# A nanobody against a Chitinophaga DUF6881 protein

The starting design is a 114-residue nanobody (VHH) that sits on its target, a DUF6881 domain-containing protein from Chitinophaga, mainly through its CDR2 loop. All structures and binding effects described here come from computation, and none is a laboratory measurement.

Target sequence: MEYLKISWLHRFEDQPIFLYSEIDNQRFENRKIEIYEDGSFGIANCNFHFGGTALSDLVMPEIADISGDKQFFPELITQAEFELIWNQYYYFLS

Starting binder: QVQLVESGGGLVQAEGSLRLSCLVSGDVGYASSMGWYRQAPGKQREFVARIIWNFSIRYADSVRGRFTISKDNSKKTLYLQMGSLQPEDTAVYYCRLLSEDDYWGQGTQVTVSS

Numbering runs sequentially along each chain and follows no antibody scheme. In CDR2, Ile52, Trp53 and Phe55 cover a largely hydrophobic target surface that includes Ile6, Trp8, Pro61, Ile66 and Phe72. Binder Arg50 forms a salt bridge with target Glu34 and a hydrogen bond with target Tyr36. CDR1 reaches target Asp69 and Gln71, while CDR3 meets the target loop carrying Phe12, Asp14 and Gln15.

Each candidate makes a few swaps in the running best, which at first is the starting design. Every swap is in the binder.

## 1. Positions 54 and 58

For the variant with asparagine 54 to aspartate and arginine 58 to lysine, the predicted affinity improves. Lys58 keeps arginine's hydrogen bond to target Tyr36 but gives up the one to the target's Gly51 backbone. Asp54, like asparagine, only grazes the target.

Nearby, binder Ile57 and Tyr59 gain backbone hydrogen bonds with target Ala54 and Gly52. This closer pairing of backbones may explain the gain, though neither swap can be credited alone. The candidate becomes the running best.

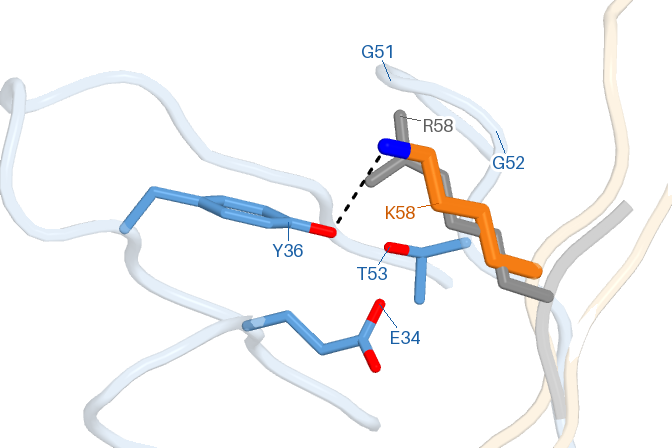
Arginine 58 to lysine near target Glu34, Tyr36, Gly51 and Gly52, with the old side chain gray, the new one orange and target residues blue. The close-ups each come from a single predicted structure, whose polar contacts are dashed; the text goes by what most predictions agree on, which may be fewer bonds.

## 2. Positions 55 and 99

If you swap phenylalanine 55 to leucine and serine 99 to aspartate, predicted binding stays put. Leu55 still covers target Ile6, Pro61, Ile66 and Phe72, losing Met60 but adding a backbone hydrogen bond to target Lys32. Asp99 loses the backbone bond to target Gln71. A smaller hydrophobic side chain seems adequate at 55, but neither swap is kept.

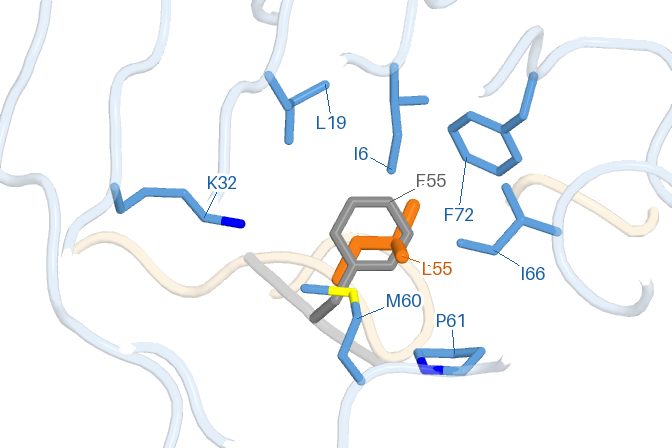
Phenylalanine 55 to leucine among target Ile6, Lys32, Met60, Ile66 and Phe72.

## 3. Positions 30 and 53

With tyrosine 30 to serine and tryptophan 53 to glycine, the predicted affinity comes out even with the running best. Ser30 still touches target Asp69 but leaves Gly68. Gly53 gives up the tryptophan's broad cover of target Pro61, Asp65, Ile66, Asp69 and Phe72. The contacts do not explain why losing so much costs so little. The running best is unchanged.

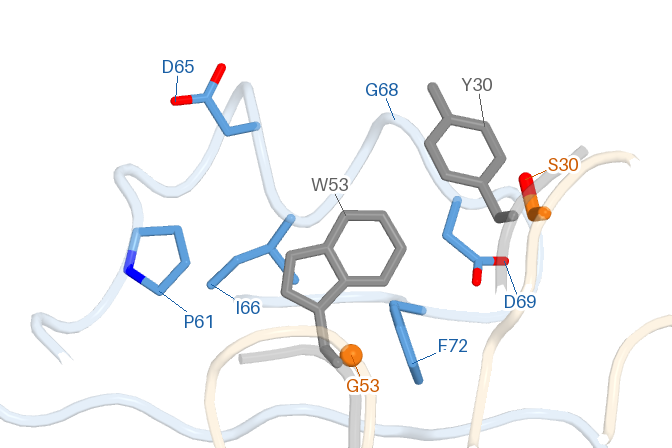
Tryptophan 53 to glycine and tyrosine 30 to serine, with target Pro61, Ile66, Asp69 and Phe72.

## 4. Positions 31, 53 and 55

After alanine 31 to phenylalanine, tryptophan 53 to glycine and phenylalanine 55 to leucine, predicted affinity stands above that of the running best. Ala31 makes no lasting contact, whereas Phe31 lies on target Pro61, Asp65, Ile66 and Phe72, the patch that Trp53 vacates. Leu55 again bonds to target Lys32 through its backbone.

In effect, CDR1 now supplies the aromatic ring that CDR2 used to provide, and glycine probably leaves room for it. All three swaps carry forward.

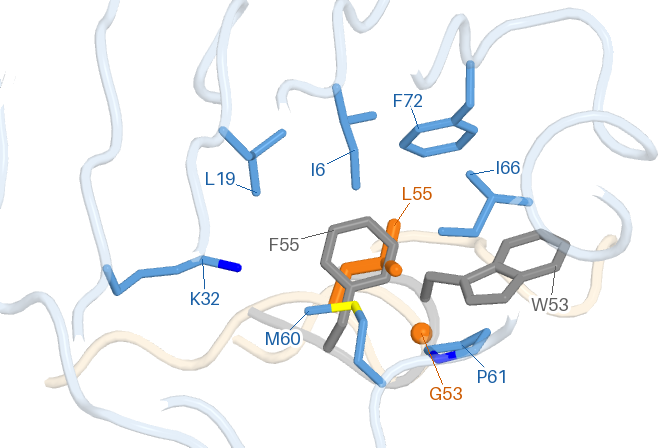
Phenylalanine 55 to leucine and tryptophan 53 to glycine, with target Ile6, Lys32, Pro61, Ile66 and Phe72.

## 5. Positions 31, 96 and 99

The form with phenylalanine 31 to isoleucine, arginine 96 to tyrosine and serine 99 to aspartate is predicted to grip the target far less tightly. Ile31 loses the whole Pro61 to Phe72 patch of the target, and neutral Tyr96 cannot replace the salt bridge to target Asp14. Position 99 remains marginal. Both losses probably contribute, and the candidate is dropped.

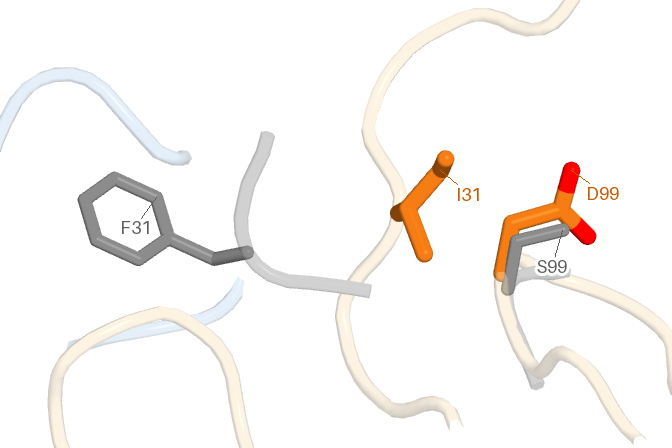
Phenylalanine 31 to isoleucine and serine 99 to aspartate, with the old binder laid onto the new pose and no target residue near enough to draw.

## 6. Positions 50, 56 and 99

Given arginine 50 to threonine, serine 56 to glutamine and serine 99 to proline, the binder is expected to bind much worse. Short, uncharged Thr50 meets target Gln15 in place of Glu34 and Tyr36. Gln56 also leaves Glu34, bonding to target Lys32, and Pro99 only brushes target Phe12.

The binder shifts, and its Phe31 comes off target Pro61, Asp65 and Ile66. This suggests that the bonds to Glu34 help hold the whole pose. Nothing is kept.

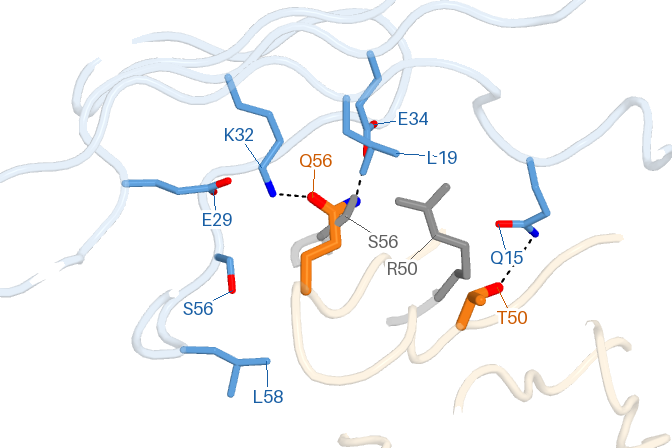
Serine 56 to glutamine and arginine 50 to threonine, with target Gln15, Lys32 and Glu34.

## 7. Positions 52 and 56

For the variant with isoleucine 52 to proline and serine 56 to asparagine, the predicted affinity declines sharply. No reliable pose emerges, so the new contacts are unknown. In the running best, Ile52 rests on target Trp8, Pro16 and Phe72, and binder Ser56 bonds to target Glu34. Proline restricts the backbone and might distort CDR2, but that is conjecture. Both swaps are discarded.

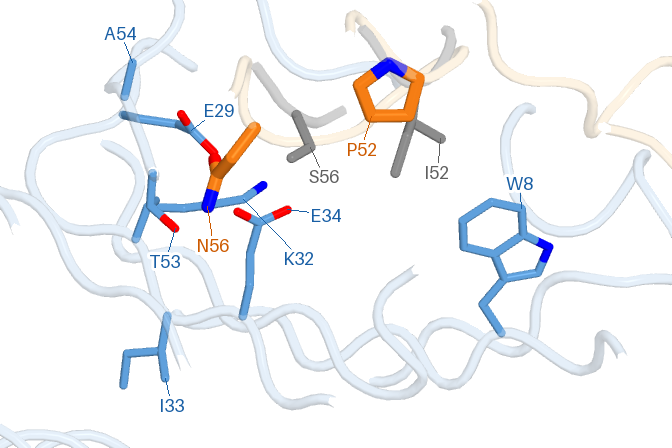
Serine 56 to asparagine and isoleucine 52 to proline, with the variant laid onto the earlier pose near target Trp8, Lys32 and Glu34.

## 8. Positions 56, 57 and 102

If you swap serine 56 to threonine, isoleucine 57 to valine and aspartate 102 to leucine, predicted binding stays about where it was. Thr56 retains a hydroxyl and the bond to target Glu34, and also rests against target Leu19 and Lys32. Val57 preserves the backbone pairing with target Ala54, while Leu102 loses touch with target Phe12. The conservative CDR2 swaps appear tolerated, but the running best stands.

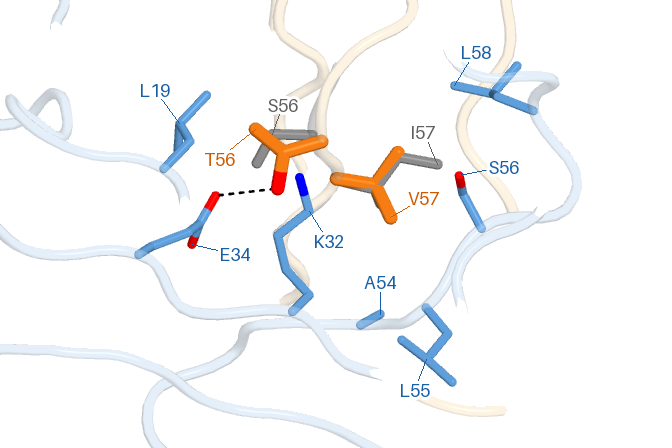
Isoleucine 57 to valine and serine 56 to threonine, with target Leu19, Lys32, Glu34 and Ala54.

## 9. Positions 50, 59 and 98

With arginine 50 to leucine, tyrosine 59 to asparagine and leucine 98 to asparagine, the predicted affinity comes out behind the running best. Leu50 trades the bonds to target Glu34 and Tyr36 for contact with Phe12 and Gln15. Asn59 loses target Gly52 and Ala54. In the shifted pose, Asn98 gains hydrogen bonds to target Gln71 and the Arg11 backbone, apparently too little to offset the CDR2 losses. The candidate is set aside.

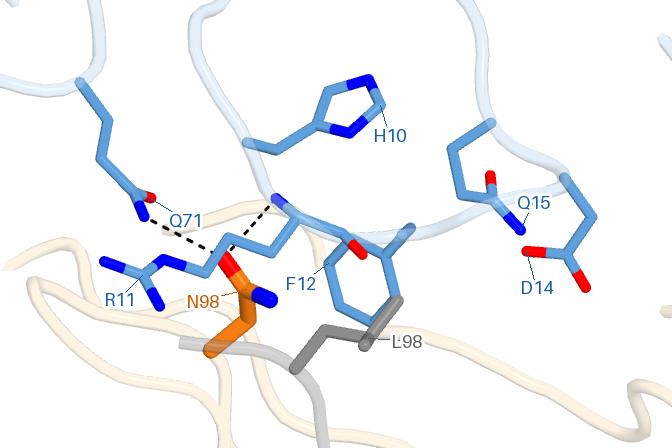
Leucine 98 to asparagine beside target Arg11, Phe12, Gln15 and Gln71.

## 10. Positions 29, 32 and 102

After glycine 29 to serine, serine 32 to alanine and aspartate 102 to glutamate, predicted affinity stands above that of the running best. Ser29 brings a hydroxyl that bonds to target Asp69, where glycine has no stable contact. Position 32 stays off the target, and Glu102 touches target Phe12 more lightly than aspartate does. The new bond is the visible gain, but its share is not isolated. This candidate is the new running best.

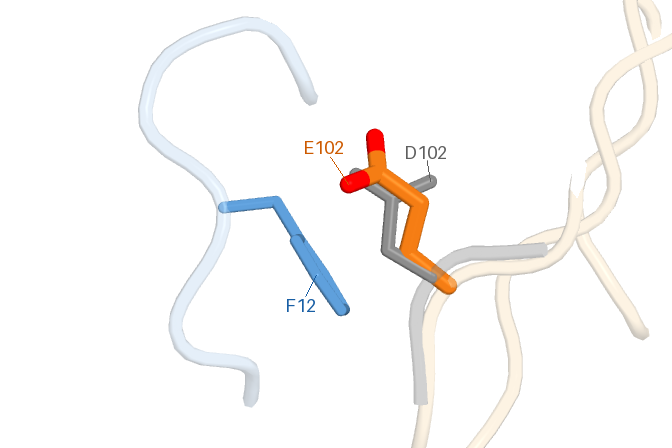
Aspartate 102 to glutamate next to target Phe12.

## 11. Positions 29, 50 and 52

The form with serine 29 to asparagine, arginine 50 to lysine and isoleucine 52 to valine is predicted to hold the target much more weakly. Asn29 loses target Asp69, and the smaller Val52 loses target Pro16. Lys50 keeps the positive charge yet bonds to target Gln15, leaving Glu34 and Tyr36. Binder Phe31 also slips from much of its patch.

Charge alone may be insufficient at 50, since arginine's longer reach and forked tip can engage both target partners. The swaps are dropped.

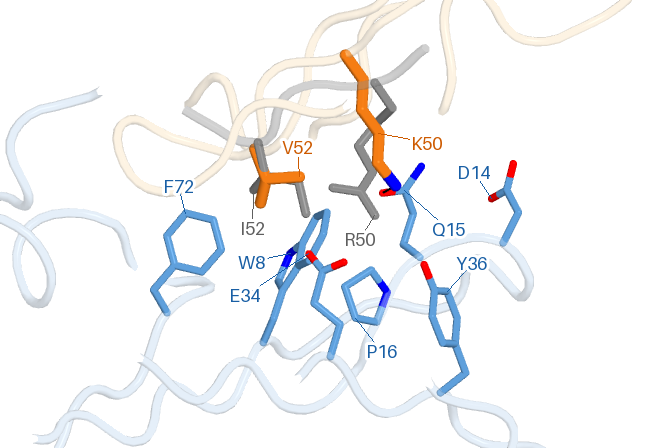
Isoleucine 52 to valine and arginine 50 to lysine, with target Trp8, Gln15, Pro16, Glu34 and Tyr36.

## 12. Positions 31, 50 and 57

Given phenylalanine 31 to glutamate, arginine 50 to asparagine and isoleucine 57 to valine, the binder will likely bind far worse. Glu31 makes no lasting contact, plausibly because a negative charge suits neither the hydrophobic patch nor the target's adjoining Asp65 and Asp69. Asn50 forfeits the salt bridge to target Glu34. Val57 loses the pairing with target Ala54 that it keeps in candidate 8, so that loss may follow from the other swaps. None carries forward.

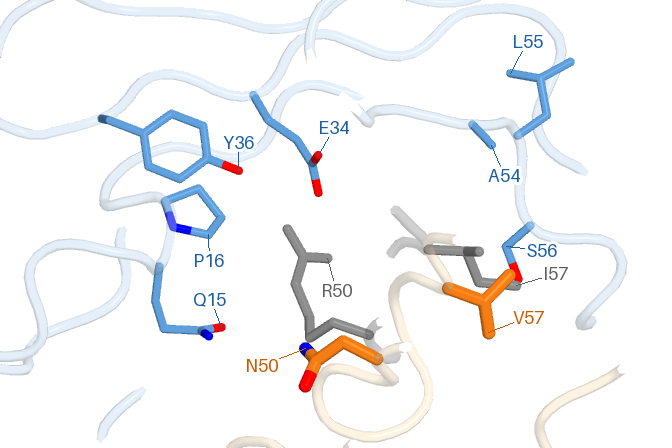
Isoleucine 57 to valine and arginine 50 to asparagine, with target Gln15, Glu34, Tyr36 and Ala54.

## 13. Positions 55, 59 and 100

For the variant with leucine 55 to phenylalanine, tyrosine 59 to isoleucine and glutamate 100 to arginine, the predicted affinity declines. Phe55 keeps leucine's contacts and adds target Met60. Ile59 holds the backbone bond to target Gly52 but no longer rests on Ala54. Arg100 loses the backbone bond to target Arg11, perhaps because like charges repel. The added contact seemingly fails to cover these losses, and the running best stays.

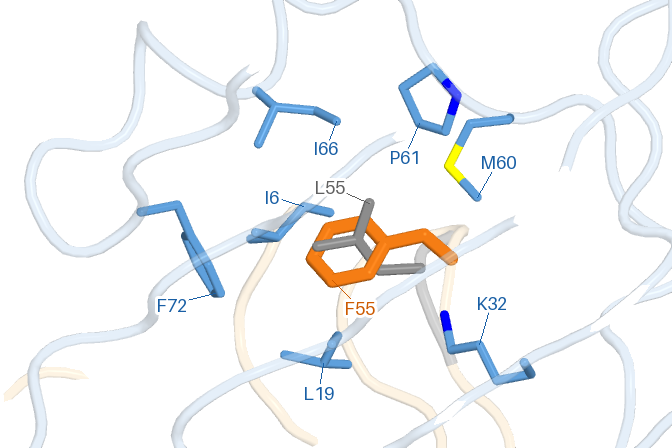
Leucine 55 to phenylalanine among target Ile6, Leu19, Met60, Ile66 and Phe72.

## 14. Positions 29, 54 and 59

If you swap serine 29 to glycine, aspartate 54 to glutamate and tyrosine 59 to phenylalanine, predicted binding holds level. Glu54 touches target Leu58 and Pro61 as aspartate does. Phe59 keeps both target Gly52 and Ala54, suggesting that the ring matters more than the hydroxyl. Gly29 loses the bond to target Asp69, which casts doubt on that bond as the sole reason for candidate 10's gain. The swaps are not adopted.

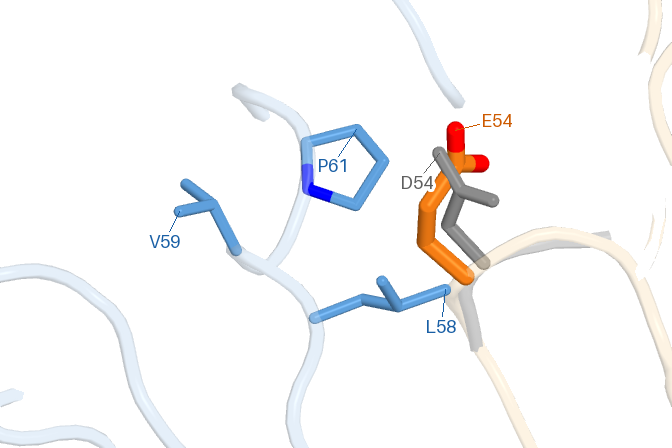
Aspartate 54 to glutamate beside target Leu58, Val59 and Pro61.

## 15. Positions 51, 53 and 58

With isoleucine 51 to threonine, glycine 53 to leucine and lysine 58 to tyrosine, the predicted affinity comes out far behind the running best. Thr51 loses a faint contact, and Tyr58 bonds to target Glu34 in place of Tyr36. Leu53 settles on target Asp69 and Phe72, while binder Phe31 loses target Pro61 and Asp65. Bulk at 53 may compete with Phe31 for the same surface, a conflict that Trp53 would not have with Ala31. The candidate is discarded.

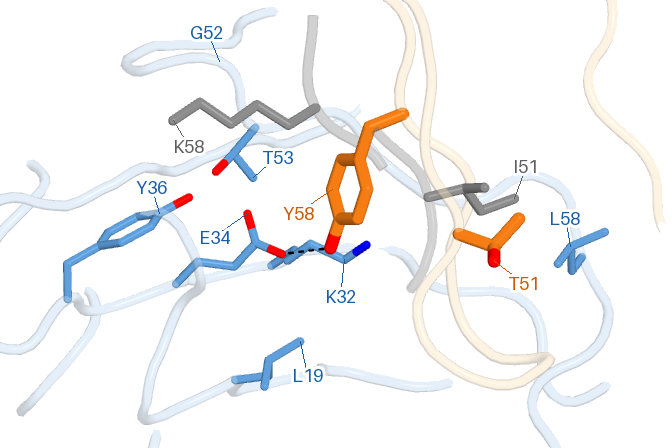
Lysine 58 to tyrosine and isoleucine 51 to threonine, with target Glu34, Tyr36, Gly52 and Leu58.

## 16. Positions 54, 55 and 59

After aspartate 54 to glutamate, leucine 55 to phenylalanine and tyrosine 59 to asparagine, predicted affinity stands far below that of the running best. Glu54 only skims the target, and Phe55 gains target Met60 but loses Pro61 and Ile66. Asn59 keeps its backbone bond but leaves target Ala54. Since Glu54 is tolerated in candidate 14, suspicion falls on positions 55 and 59, which this candidate cannot separate. Nothing is kept.

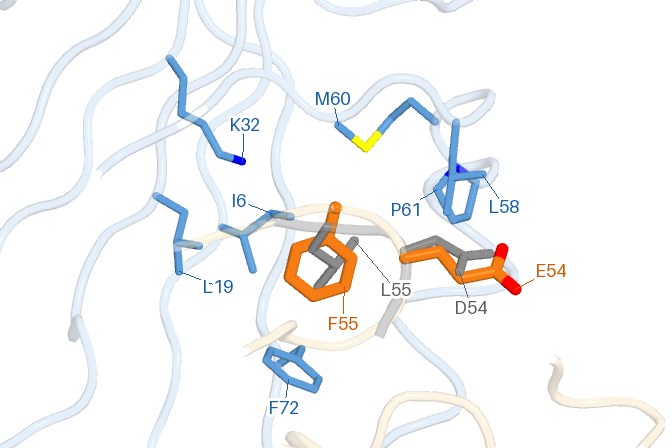
Leucine 55 to phenylalanine and aspartate 54 to glutamate, with target Ile6, Leu58, Met60, Pro61 and Phe72.

## 17. Positions 96 and 98

The form with arginine 96 to serine and leucine 98 to phenylalanine is predicted to grip the target less tightly. Phe98 covers the same target Phe12 and Gln15 as leucine, while Ser96 makes no lasting contact. The missing salt bridge to target Asp14 is the likelier cause, despite a new backbone bond from binder Ser99 to target Gln71. The running best is retained.

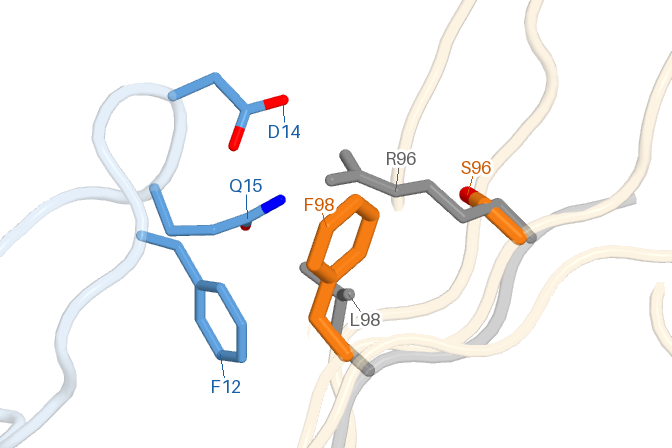
Leucine 98 to phenylalanine and arginine 96 to serine, with target Phe12, Asp14 and Gln15.

## 18. Positions 29, 31 and 59

Given serine 29 to glycine, phenylalanine 31 to isoleucine and tyrosine 59 to threonine, the binder is expected to bind much worse. Gly29 leaves target Asp69, and Thr59 leaves target Ala54. As in candidate 5, Ile31 loses all of phenylalanine's contacts, so a short, branched side chain apparently cannot reach that patch. Gly29 is tolerated in candidate 14, which points to the two missing rings. The swaps are dropped.

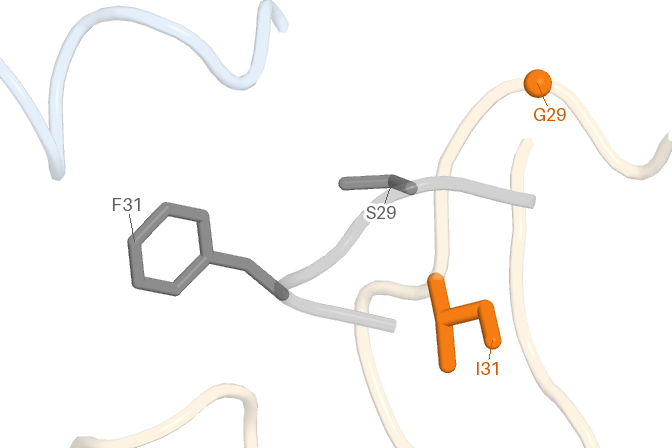
Phenylalanine 31 to isoleucine and serine 29 to glycine, with the old binder laid onto the new pose and no target residue near enough to draw.

## 19. Positions 54 and 99

For the variant with aspartate 54 to asparagine and serine 99 to histidine, the predicted affinity holds steady. Asn54 keeps target Leu58 and Pro61, so charge seems unimportant there. His99 packs against and hydrogen-bonds to target Asp69 and Gln71, where serine scarcely meets the target. These added contacts bring no clear gain, perhaps because such polar groups bond about as well with water. The running best is unchanged.

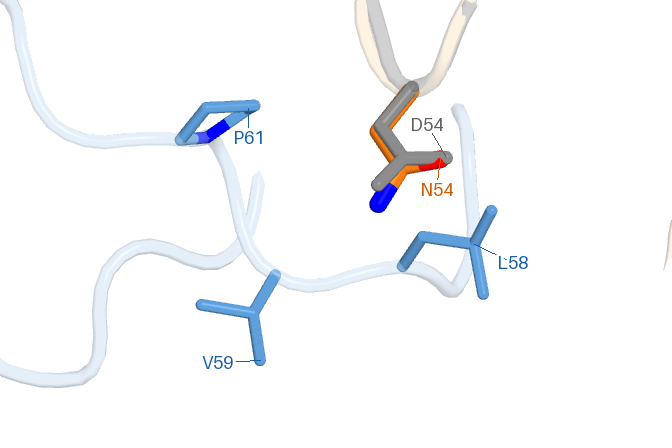
Aspartate 54 to asparagine beside target Leu58, Val59 and Pro61.

## The final design

The overall best is candidate 10, which also carries the swaps of candidates 1 and 4. It differs from the start at Ser29, Phe31, Ala32, Gly53, Asp54, Leu55, Lys58 and Glu102. It is predicted to bind far better than the start, and its interface is modelled with confidence.

Final binder: QVQLVESGGGLVQAEGSLRLSCLVSGDVSYFASMGWYRQAPGKQREFVARIIGDLSIKYADSVRGRFTISKDNSKKTLYLQMGSLQPEDTAVYYCRLLSEDEYWGQGTQVTVSS

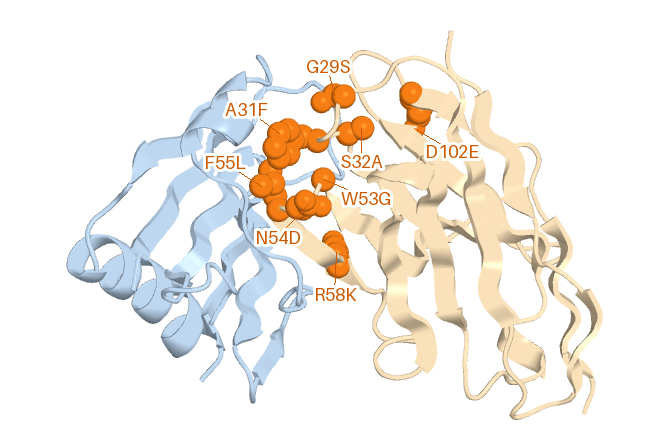
The final complex, with the target pale blue, the binder pale orange and the side chains that differ from the start as orange spheres.

## What this target wants from a binder

The predictions favor hydrophobic cover of the target surface around Pro61, Ile66 and Phe72. The best arrangement seen is an aromatic ring at binder position 31, glycine at 53 to leave it room, and leucine at 55, with Ile52 on target Trp8 and Pro16.

They also favor arginine at binder positions 50 and 96, paired with target Glu34 and Asp14. A small hydroxyl side chain at 56 adds a bond to Glu34, and Lys58 bonds to target Tyr36. Binder positions 57 and 59 pair through their backbones with target Ala54 and Gly52, and 59 does best with an aromatic ring. Positions 29, 54, 99 and 102 appear more forgiving.

Because swaps come in groups, these preferences are inferences. The predictions argue against replacing either arginine, even with lysine at 50, and against removing the ring at 31 or 59. They also disfavor proline or valine at 52, and bulk at 53 alongside Phe31.